# Designing a minibinder against PtsN

The target is the PTS IIA-like nitrogen-regulatory protein PtsN from Rhodobacterales.

Target sequence: MILKPEAVRVLSAASSKKRLFHELGGIAELAYGVKQSLAVDALQERESLGPTGVGNGVALPHARLEGLDQVVGALVLLEKPIDFDAVDRQPVDLAFALFAPSDAGVEHLKALALVSRTLRNPAICAKLRANTDPATLYTIVTETQAVQAA

Starting binder sequence: SREEIEREMRRLDREIKRLLGRIQSGYSPEKRREYARMFKEGGLWDVNNVHALRMFVTTAKQILQ

Predicted structure:
Amino acid sequence: MILKPEAVRVLSAASSKKRLFHELGGIAELAYGVKQSLAVDALQERESLGPTGVGNGVALPHARLEGLDQVVGALVLLEKPIDFDAVDRQPVDLAFALFAPSDAGVEHLKALALVSRTLRNPAICAKLRANTDPATLYTIVTETQAVQAA
Amino acid sequence: SREEIEREMRRLDREIKRLLGRIQSGYSPEKRREYARMFKEGGLWDVNNVHALRMFVTTAKQILQ
Repeated sequence: MILKPEAVRVLSAASSKKRLFHELGGIAELAYGVKQSLAVDALQERESLGPTGVGNGVALPHARLEGLDQVVGALVLLEKPIDFDAVDRQPVDLAFALFAPSDAGVEHLKALALVSRTLRNPAICAKLRANTDPATLYTIVTETQAVQAA
Repeated sequence: SREEIEREMRRLDREIKRLLGRIQSGYSPEKRREYARMFKEGGLWDVNNVHALRMFVTTAKQILQ
């Protein structure tokens, strides 16, 4: 899975799940050239099947989209945690979104599992939460096996 | 309870492995062996988070639709 530096953001104004999906769609358009409205719709469609907030302030929004040839990511740290309907009822401040090709199967699940395992590590989450510099967040995540620097 | 969570995790682990088999059913034998080795060597599905396992199952089912 590929992560571009411009797909790493620290946000102060995303105050709801809907707003976060809008921001994630904008990141997907800026960094990877997919249409924002289609990315938002796909994220919402997957979320409607069951929560992607996996606990401890972490969410893994994800979707398949036309126009991609590989799995790509976006990392967002929220300065103010938001209500995300996460399964442990904790607010979310750390979101890693994945966008996969529309024909992806195992490749999509592999990328999702690797990011999930990485963000279950409390030491990694603490490092991310302690840094408000997107370049530092990018370095922390790309040093893991979950992502490849673009 | 803790025992109920552990039982559910074992059920979900078995289900995700079955769904992965169905997703790969159209892959070449070479590609299937490549992915099987990667998951076995990586321990990819040894996630001790029932919420993550449920998320994986839901996404795998969506892929198969």

Every structure and binding outcome described here comes from computational prediction, not from measurement.

## The binder's third helix

The Phe56Asn+Thr59Gln variant's predicted affinity falls far below that of the working design, which for now is the starting binder. Phe56 lies against target Leu112, Ala113 and Ser116, while Thr59 hydrogen-bonds to target Arg46 and His62. The variant cannot be placed reliably on the target. Losing a nonpolar ring and lengthening a compact side chain could each hurt, and their effects cannot be separated here.

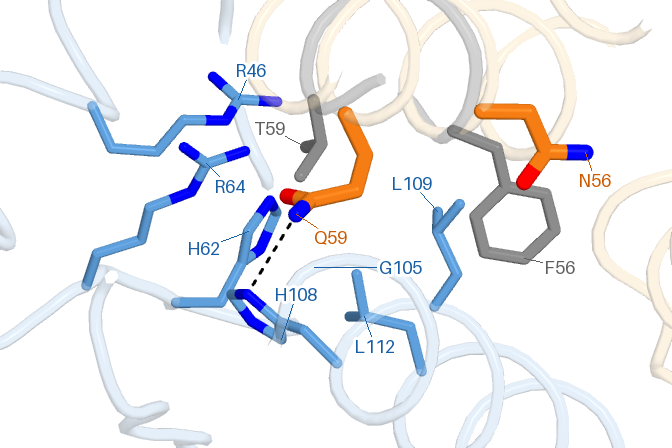
Phe56Asn+Thr59Gln near target Arg46, His62, Leu109 and Leu112, with old side chains in gray, new ones in orange and target residues in blue. Throughout, dashed lines are the polar contacts of just the one model drawn; a bond that most other predictions lack is treated as absent in the text.

The Ala60Ser variant is predicted to bind less tightly than the working design. Either side chain only grazes target Leu109, so the local contacts do not explain the decline. Elsewhere, binder Gln24 loses touch with target Val106, and binder Asn49 with target Arg120.

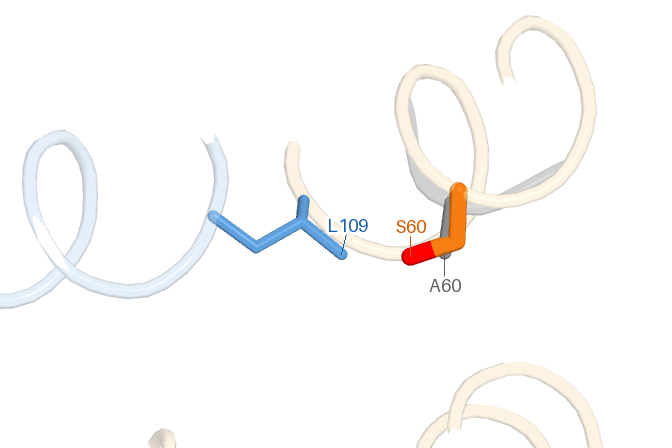
Ala60Ser beside target Leu109.

Introducing Ile63Asp decreases the predicted affinity. Near the end of the helix, isoleucine rests against target Arg64, Gly105 and Leu109. Aspartate forms a salt bridge with Arg64 but gives up the other residues. Charge pairs near a protein's surface compete with water, and this one probably does not repay the lost nonpolar contact.

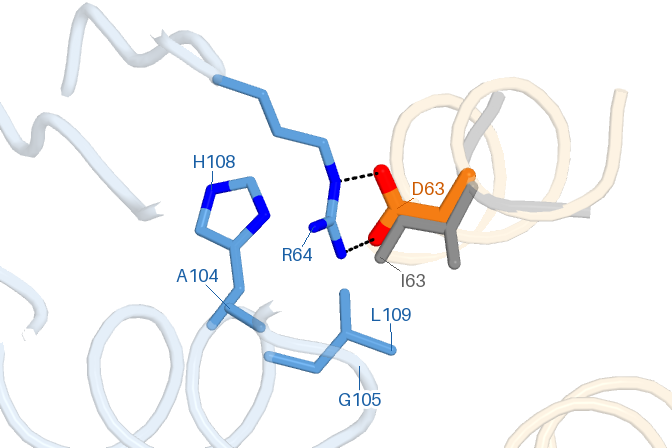
Ile63Asp with target Arg64, Gly105 and Leu109.

The modelled interaction of the Thr59Glu variant loses strength against the working design. Glutamate keeps a hydrogen bond to target His62 and forms a salt bridge with target Arg46, but the backbone of binder Met55 loses its own bond to that arginine. A long, charged side chain may be awkward to fit here, even with a partner of opposite charge.

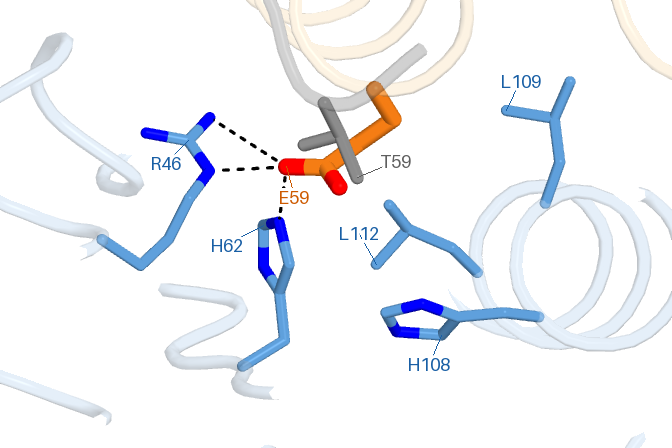
Thr59Glu with target Arg46, His62 and Leu109.

In the His51Leu variant, predicted recognition of the target is about equal to that of the working design. Histidine, early in the helix, touches target Val54 and Val87, while leucine reaches only Val54. Its more hydrophobic character may offset the smaller footprint, and His51 stays.

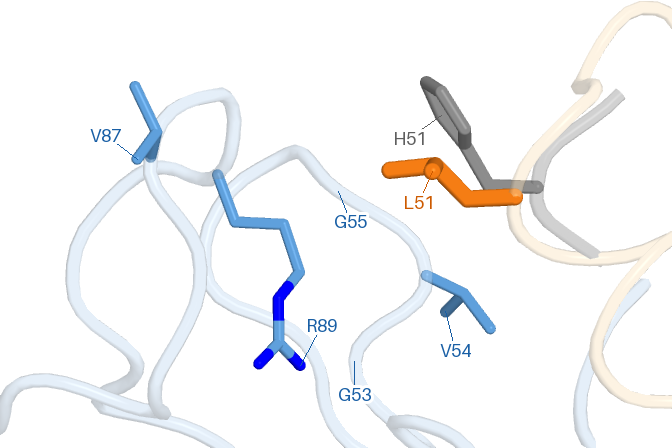
His51Leu near target Val54 and Val87.

## Around target Val106

In silico, the Gln24Met variant's affinity improves over the working design. This position in the binder's first helix touches target Val106 before and after the change. Valine's side chain cannot hydrogen-bond to an amide, so methionine's nonpolar chain is plausibly the better neighbor. Met24 is carried forward.

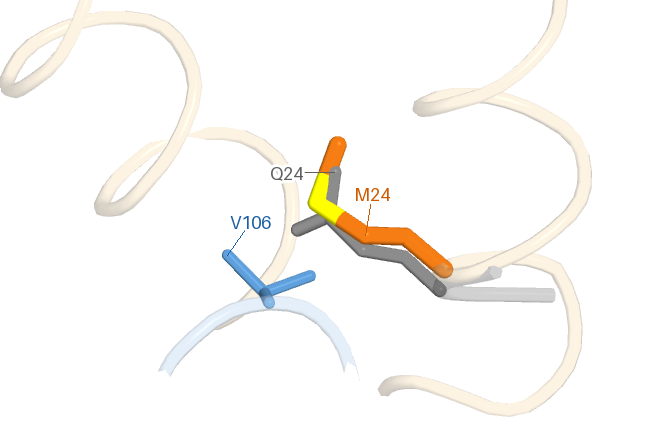
Gln24Met beside target Val106.

The Phe39Leu variant is expected to bind about as tightly as the working design. Phenylalanine in the second helix meets target Val106, Leu109 and Lys110, whereas leucine makes no lasting contact. Binder Leu44 picks up Lys110 and binder Trp45 picks up Leu109, which may compensate. Phe39 is retained.

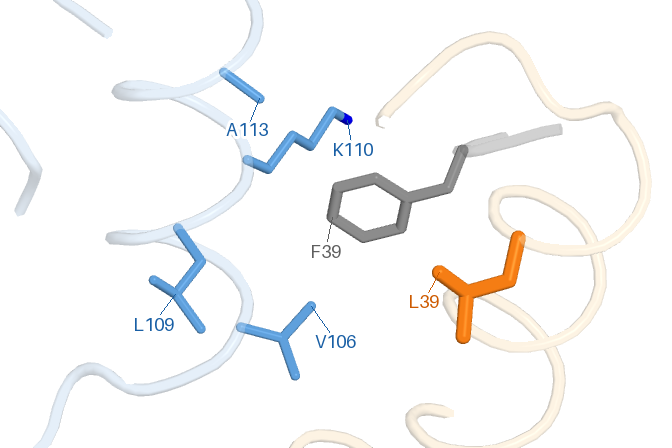
Phe39Leu with target Val106, Leu109 and Lys110.

Introducing Ile23Thr lowers the computed affinity. Isoleucine in the first helix lies against target Gly105, while threonine merely brushes target Val106, and binder Tyr27 loses its contact with that valine. Glycine leaves the target's backbone exposed, and a smaller, more polar residue probably covers it less well.

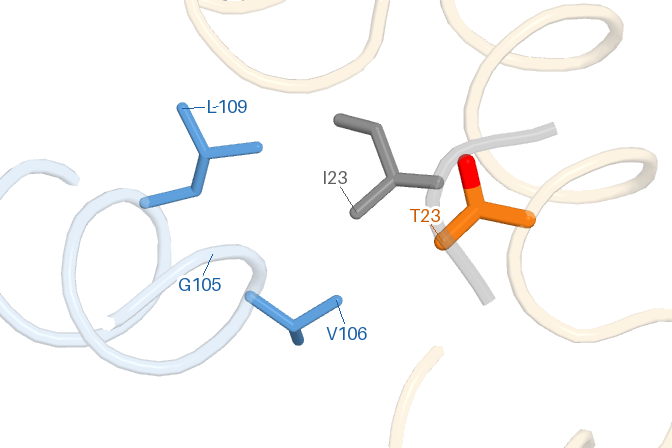
Ile23Thr near target Gly105 and Val106.

## The third helix and the segment before it

The predicted interaction of the Met55Phe variant roughly keeps the strength of the working design. Both residues sit among target Thr52, Val54, Leu60, His62 and Leu112, and both hydrogen-bond through their backbone to target Arg46. This pocket appears to accept either large nonpolar side chain, and Met55 remains.

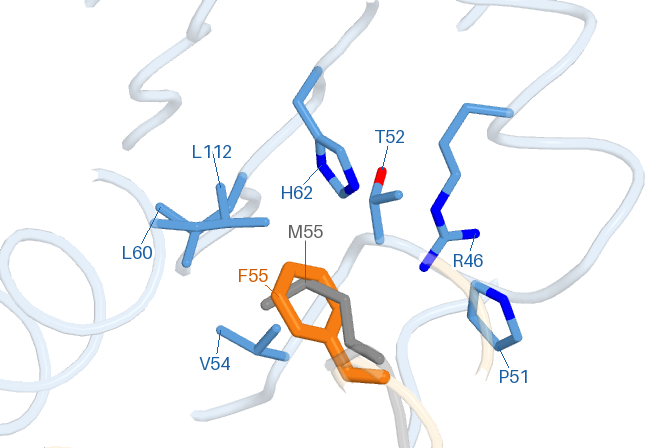
Met55Phe among target Arg46, Thr52, Val54, Leu60, His62 and Leu112.

In the Gly42Ala+Val47Ile variant, predicted recognition is improved over the working design. At the end of the second helix, glycine only skims target Arg117, whereas alanine contacts target Leu114. In the following loop, Val47 has no consistent partner, but the backbones of Ile47 and binder Asp46 now hydrogen-bond to target Arg120. Alanine may steady the helix, or the loop may settle more favorably, but neither change is tested alone. Both join the working design.

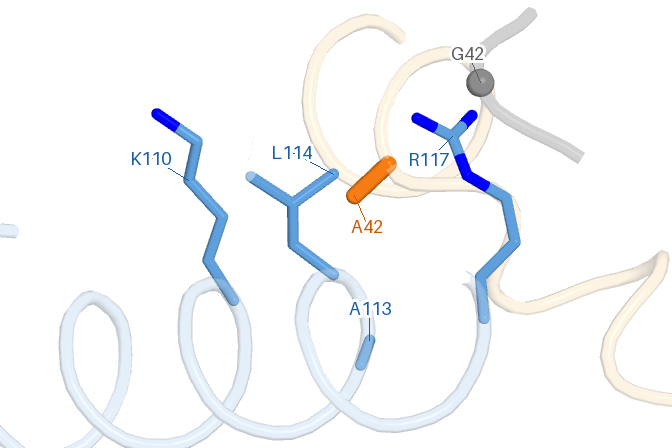
Gly42Ala with target Ala113, Leu114 and Arg117.

In silico, the Asp46Leu+Met55Gln variant's affinity declines sharply relative to the working design. Leu46 loses the aspartate's backbone bond to target Arg120. Gln55 gains hydrogen bonds to target Arg46 and the backbone of target Pro51, but leaves target Val54, Leu60, His62 and Leu112. Vacating that largely nonpolar pocket is a plausible cost, although the loop change may contribute too.

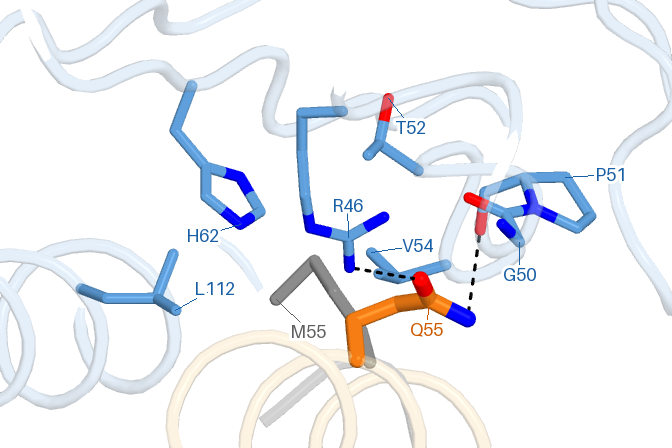
Met55Gln with target Arg46, Pro51, Thr52 and Val54.

The Thr59Tyr variant is predicted to bind less tightly than the working design. Tyrosine stays against target His62, Leu109 and Leu112 and adds a hydrogen bond to target His108, but loses threonine's bonds to target Arg46 and His62. As with glutamate, the new contact may not make up for fitting a much longer side chain.

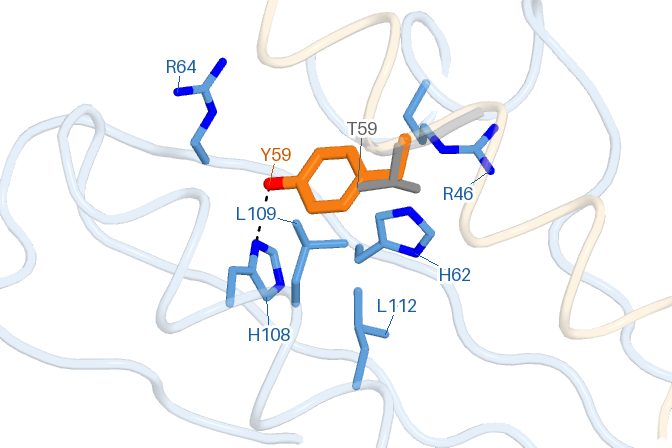
Thr59Tyr with target Arg46, His62, His108 and Leu109.

Introducing Ala60Ser into the current working design increases its predicted affinity. Serine, like alanine, makes only glancing contact with target Leu109. Farther away, binder Ile23 gains contact with target Gly105 and Val106, and binder Tyr35 with target Lys110, though Tyr35 loses its hydrogen bond to target Glu107. The same change was unfavorable in the starting binder, so its effect may depend on the surrounding sequence, and local contacts explain neither result. Ser60 is carried forward.

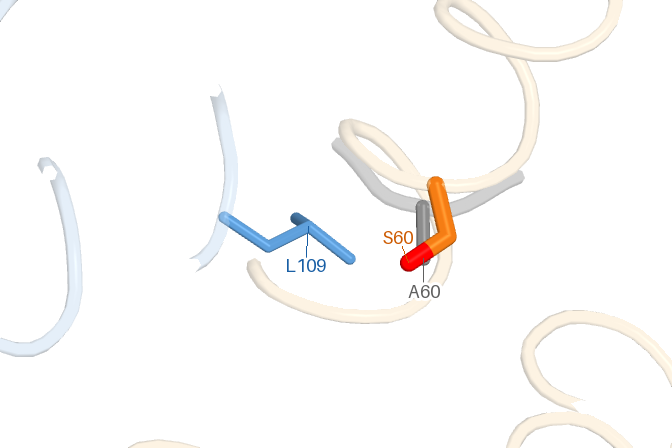
Ala60Ser next to target Leu109.

The modelled interaction of the Leu44Phe variant is much weaker than that of the working design. From the loop, leucine nestles against target Leu112, Ala113 and Ser116, while phenylalanine keeps only Ala113. Binder Ile23 and Tyr35 also lose contacts. The rigid ring probably fits this surface poorly and shifts the binder, so hydrophobic character alone seems insufficient.

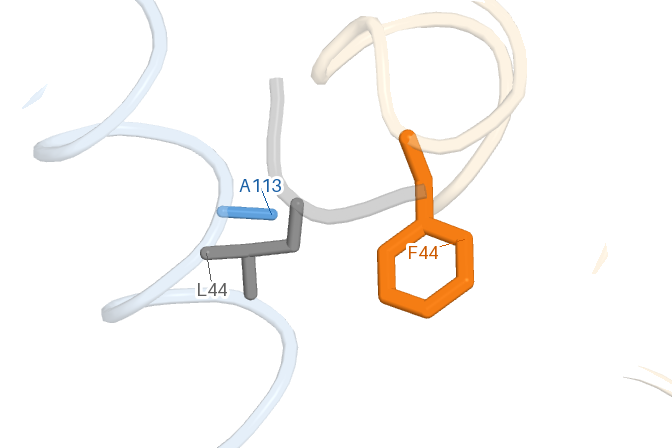
Leu44Phe near target Ala113, with the old binder laid onto the new pose.

## Along the target helix from Gly105 to Ala113

In the Tyr35Ile variant, predicted recognition matches that of the working design. Tyrosine in the second helix spans target Val106 and Lys110, and isoleucine keeps only Val106. Nonpolar cover for the valine may be enough at this position. The working design keeps Tyr35.

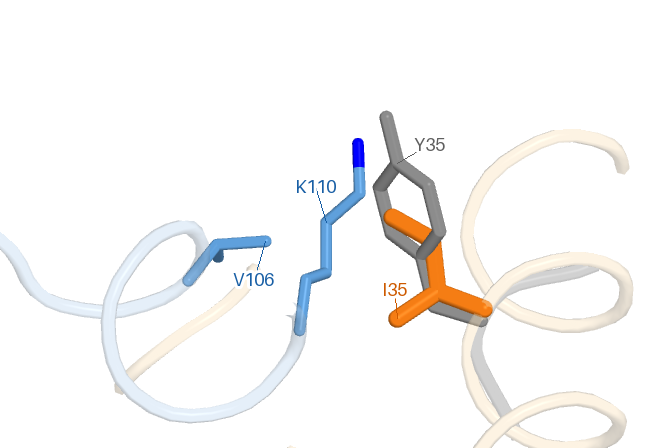
Tyr35Ile with target Val106 and Lys110.

In silico, the Phe39Tyr+Phe56Tyr variant's affinity drops far below that of the working design. Phe39 touches target Leu109, Lys110 and Ala113, whereas Tyr39 has no stable partner. Tyr56 keeps phenylalanine's contact with Leu109, hydrogen-bonds to its backbone and reaches Ala113. Leucine at binder position 39 also lost contact, with no evident cost, so that loss alone is a doubtful explanation. The added hydroxyls may be hard to bury, but neither can be singled out.

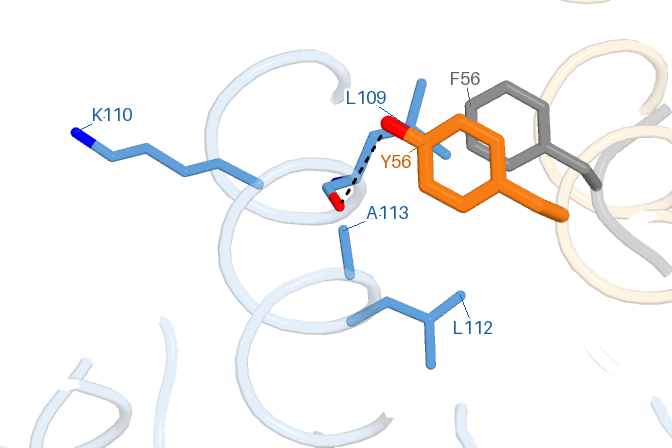
Phe56Tyr with target Leu109, Lys110, Leu112 and Ala113.

The Met24Phe variant is expected to bind about as tightly as the working design. The ring takes over methionine's contact with target Val106, while binder Ile23 and Tyr35 lose theirs. Together with the gain over glutamine, this suggests that nonpolar character matters more here than exact shape. Met24 stays.

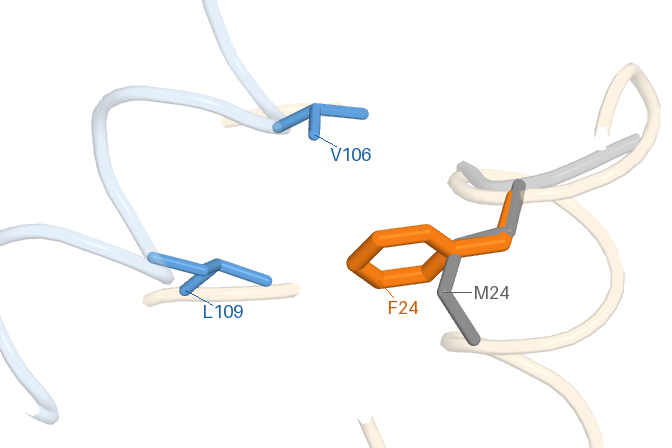
Met24Phe near target Val106 and Leu109.

Introducing Ser60Phe decreases the predicted affinity. Phenylalanine makes fuller contact with target Leu109 than serine does, but binder Ile23 and Met24 lose their hold on the target's Gly105 and Val106 patch. The ring may wedge the first helix away, which would explain why both small residues fare better.

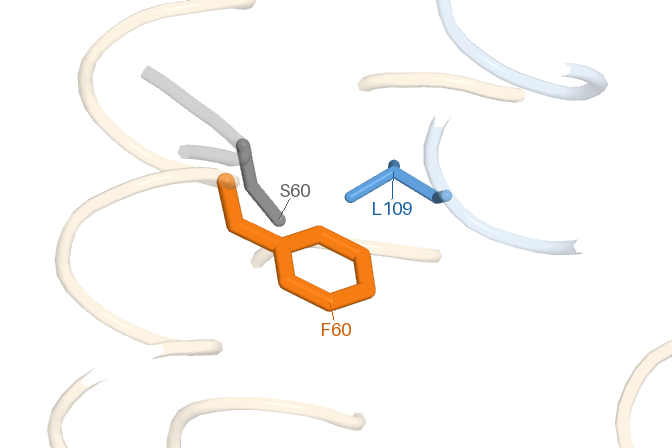
Ser60Phe beside target Leu109.

The computed interaction of the Thr59Ile variant is about as strong as that of the working design. Isoleucine gives up the hydrogen bonds to target Arg46 and His62 but lies against target His62, His108, Leu109 and Leu112. Those bonds therefore seem replaceable. Threonine and isoleucine are both compact and branched next to the backbone, a shape that glutamate, glutamine and tyrosine lack. Thr59 is retained.

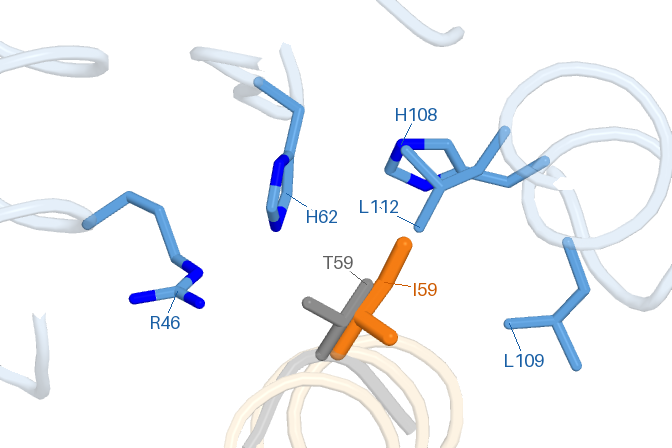
Thr59Ile with target Arg46, His62, His108, Leu109 and Leu112.

## What PtsN asks of a binder

The best design overall carries Gln24Met+Gly42Ala+Val47Ile+Ala60Ser. It is predicted to bind far better than the starting binder, and its interface is modelled with confidence.

Final binder sequence: SREEIEREMRRLDREIKRLLGRIMSGYSPEKRREYARMFKEAGLWDINNVHALRMFVTTSKQILQ

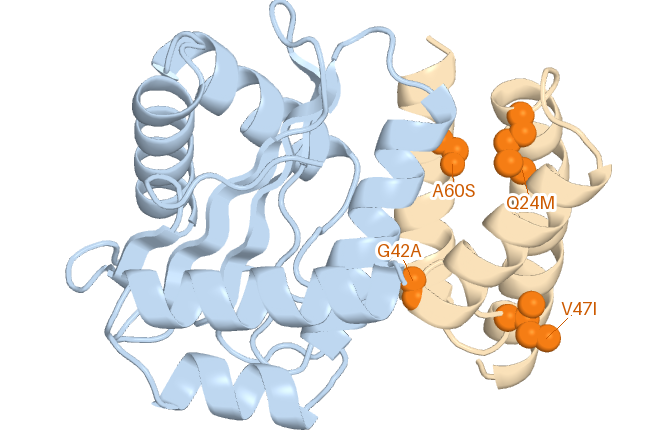
The final complex, with the target in pale blue, the binder in pale orange and side chains that differ from the start as orange spheres.

The predictions favor nonpolar cover along the target helix bearing Gly105, Val106, Leu109, Leu112 and Ala113. In the binder, this means isoleucine at 23 and 63, methionine or phenylalanine at 24, and leucine at 44. Phe39 and Phe56 cover target Leu109, though leucine is tolerated at 39. Binder positions 35 and 51 also accept aliphatic replacements.

Near target Arg46, Val54 and His62, the predictions favor methionine or phenylalanine at binder position 55 and threonine or isoleucine at 59. Position 60 does best when small, with the choice of alanine or serine depending on context. Ala42 and Ile47 are favored as a pair, although in the final model only Ala42 contacts the target, at Ala113 and Ser116.

The predictions disfavor rings at binder positions 44 and 60, long polar side chains at 59, and threonine at 23. Polar replacements at 39, 55 and 56 also warrant caution, though they appear only in combined changes. On this target, a new salt bridge or hydrogen bond is not expected to repay the loss of a close nonpolar fit.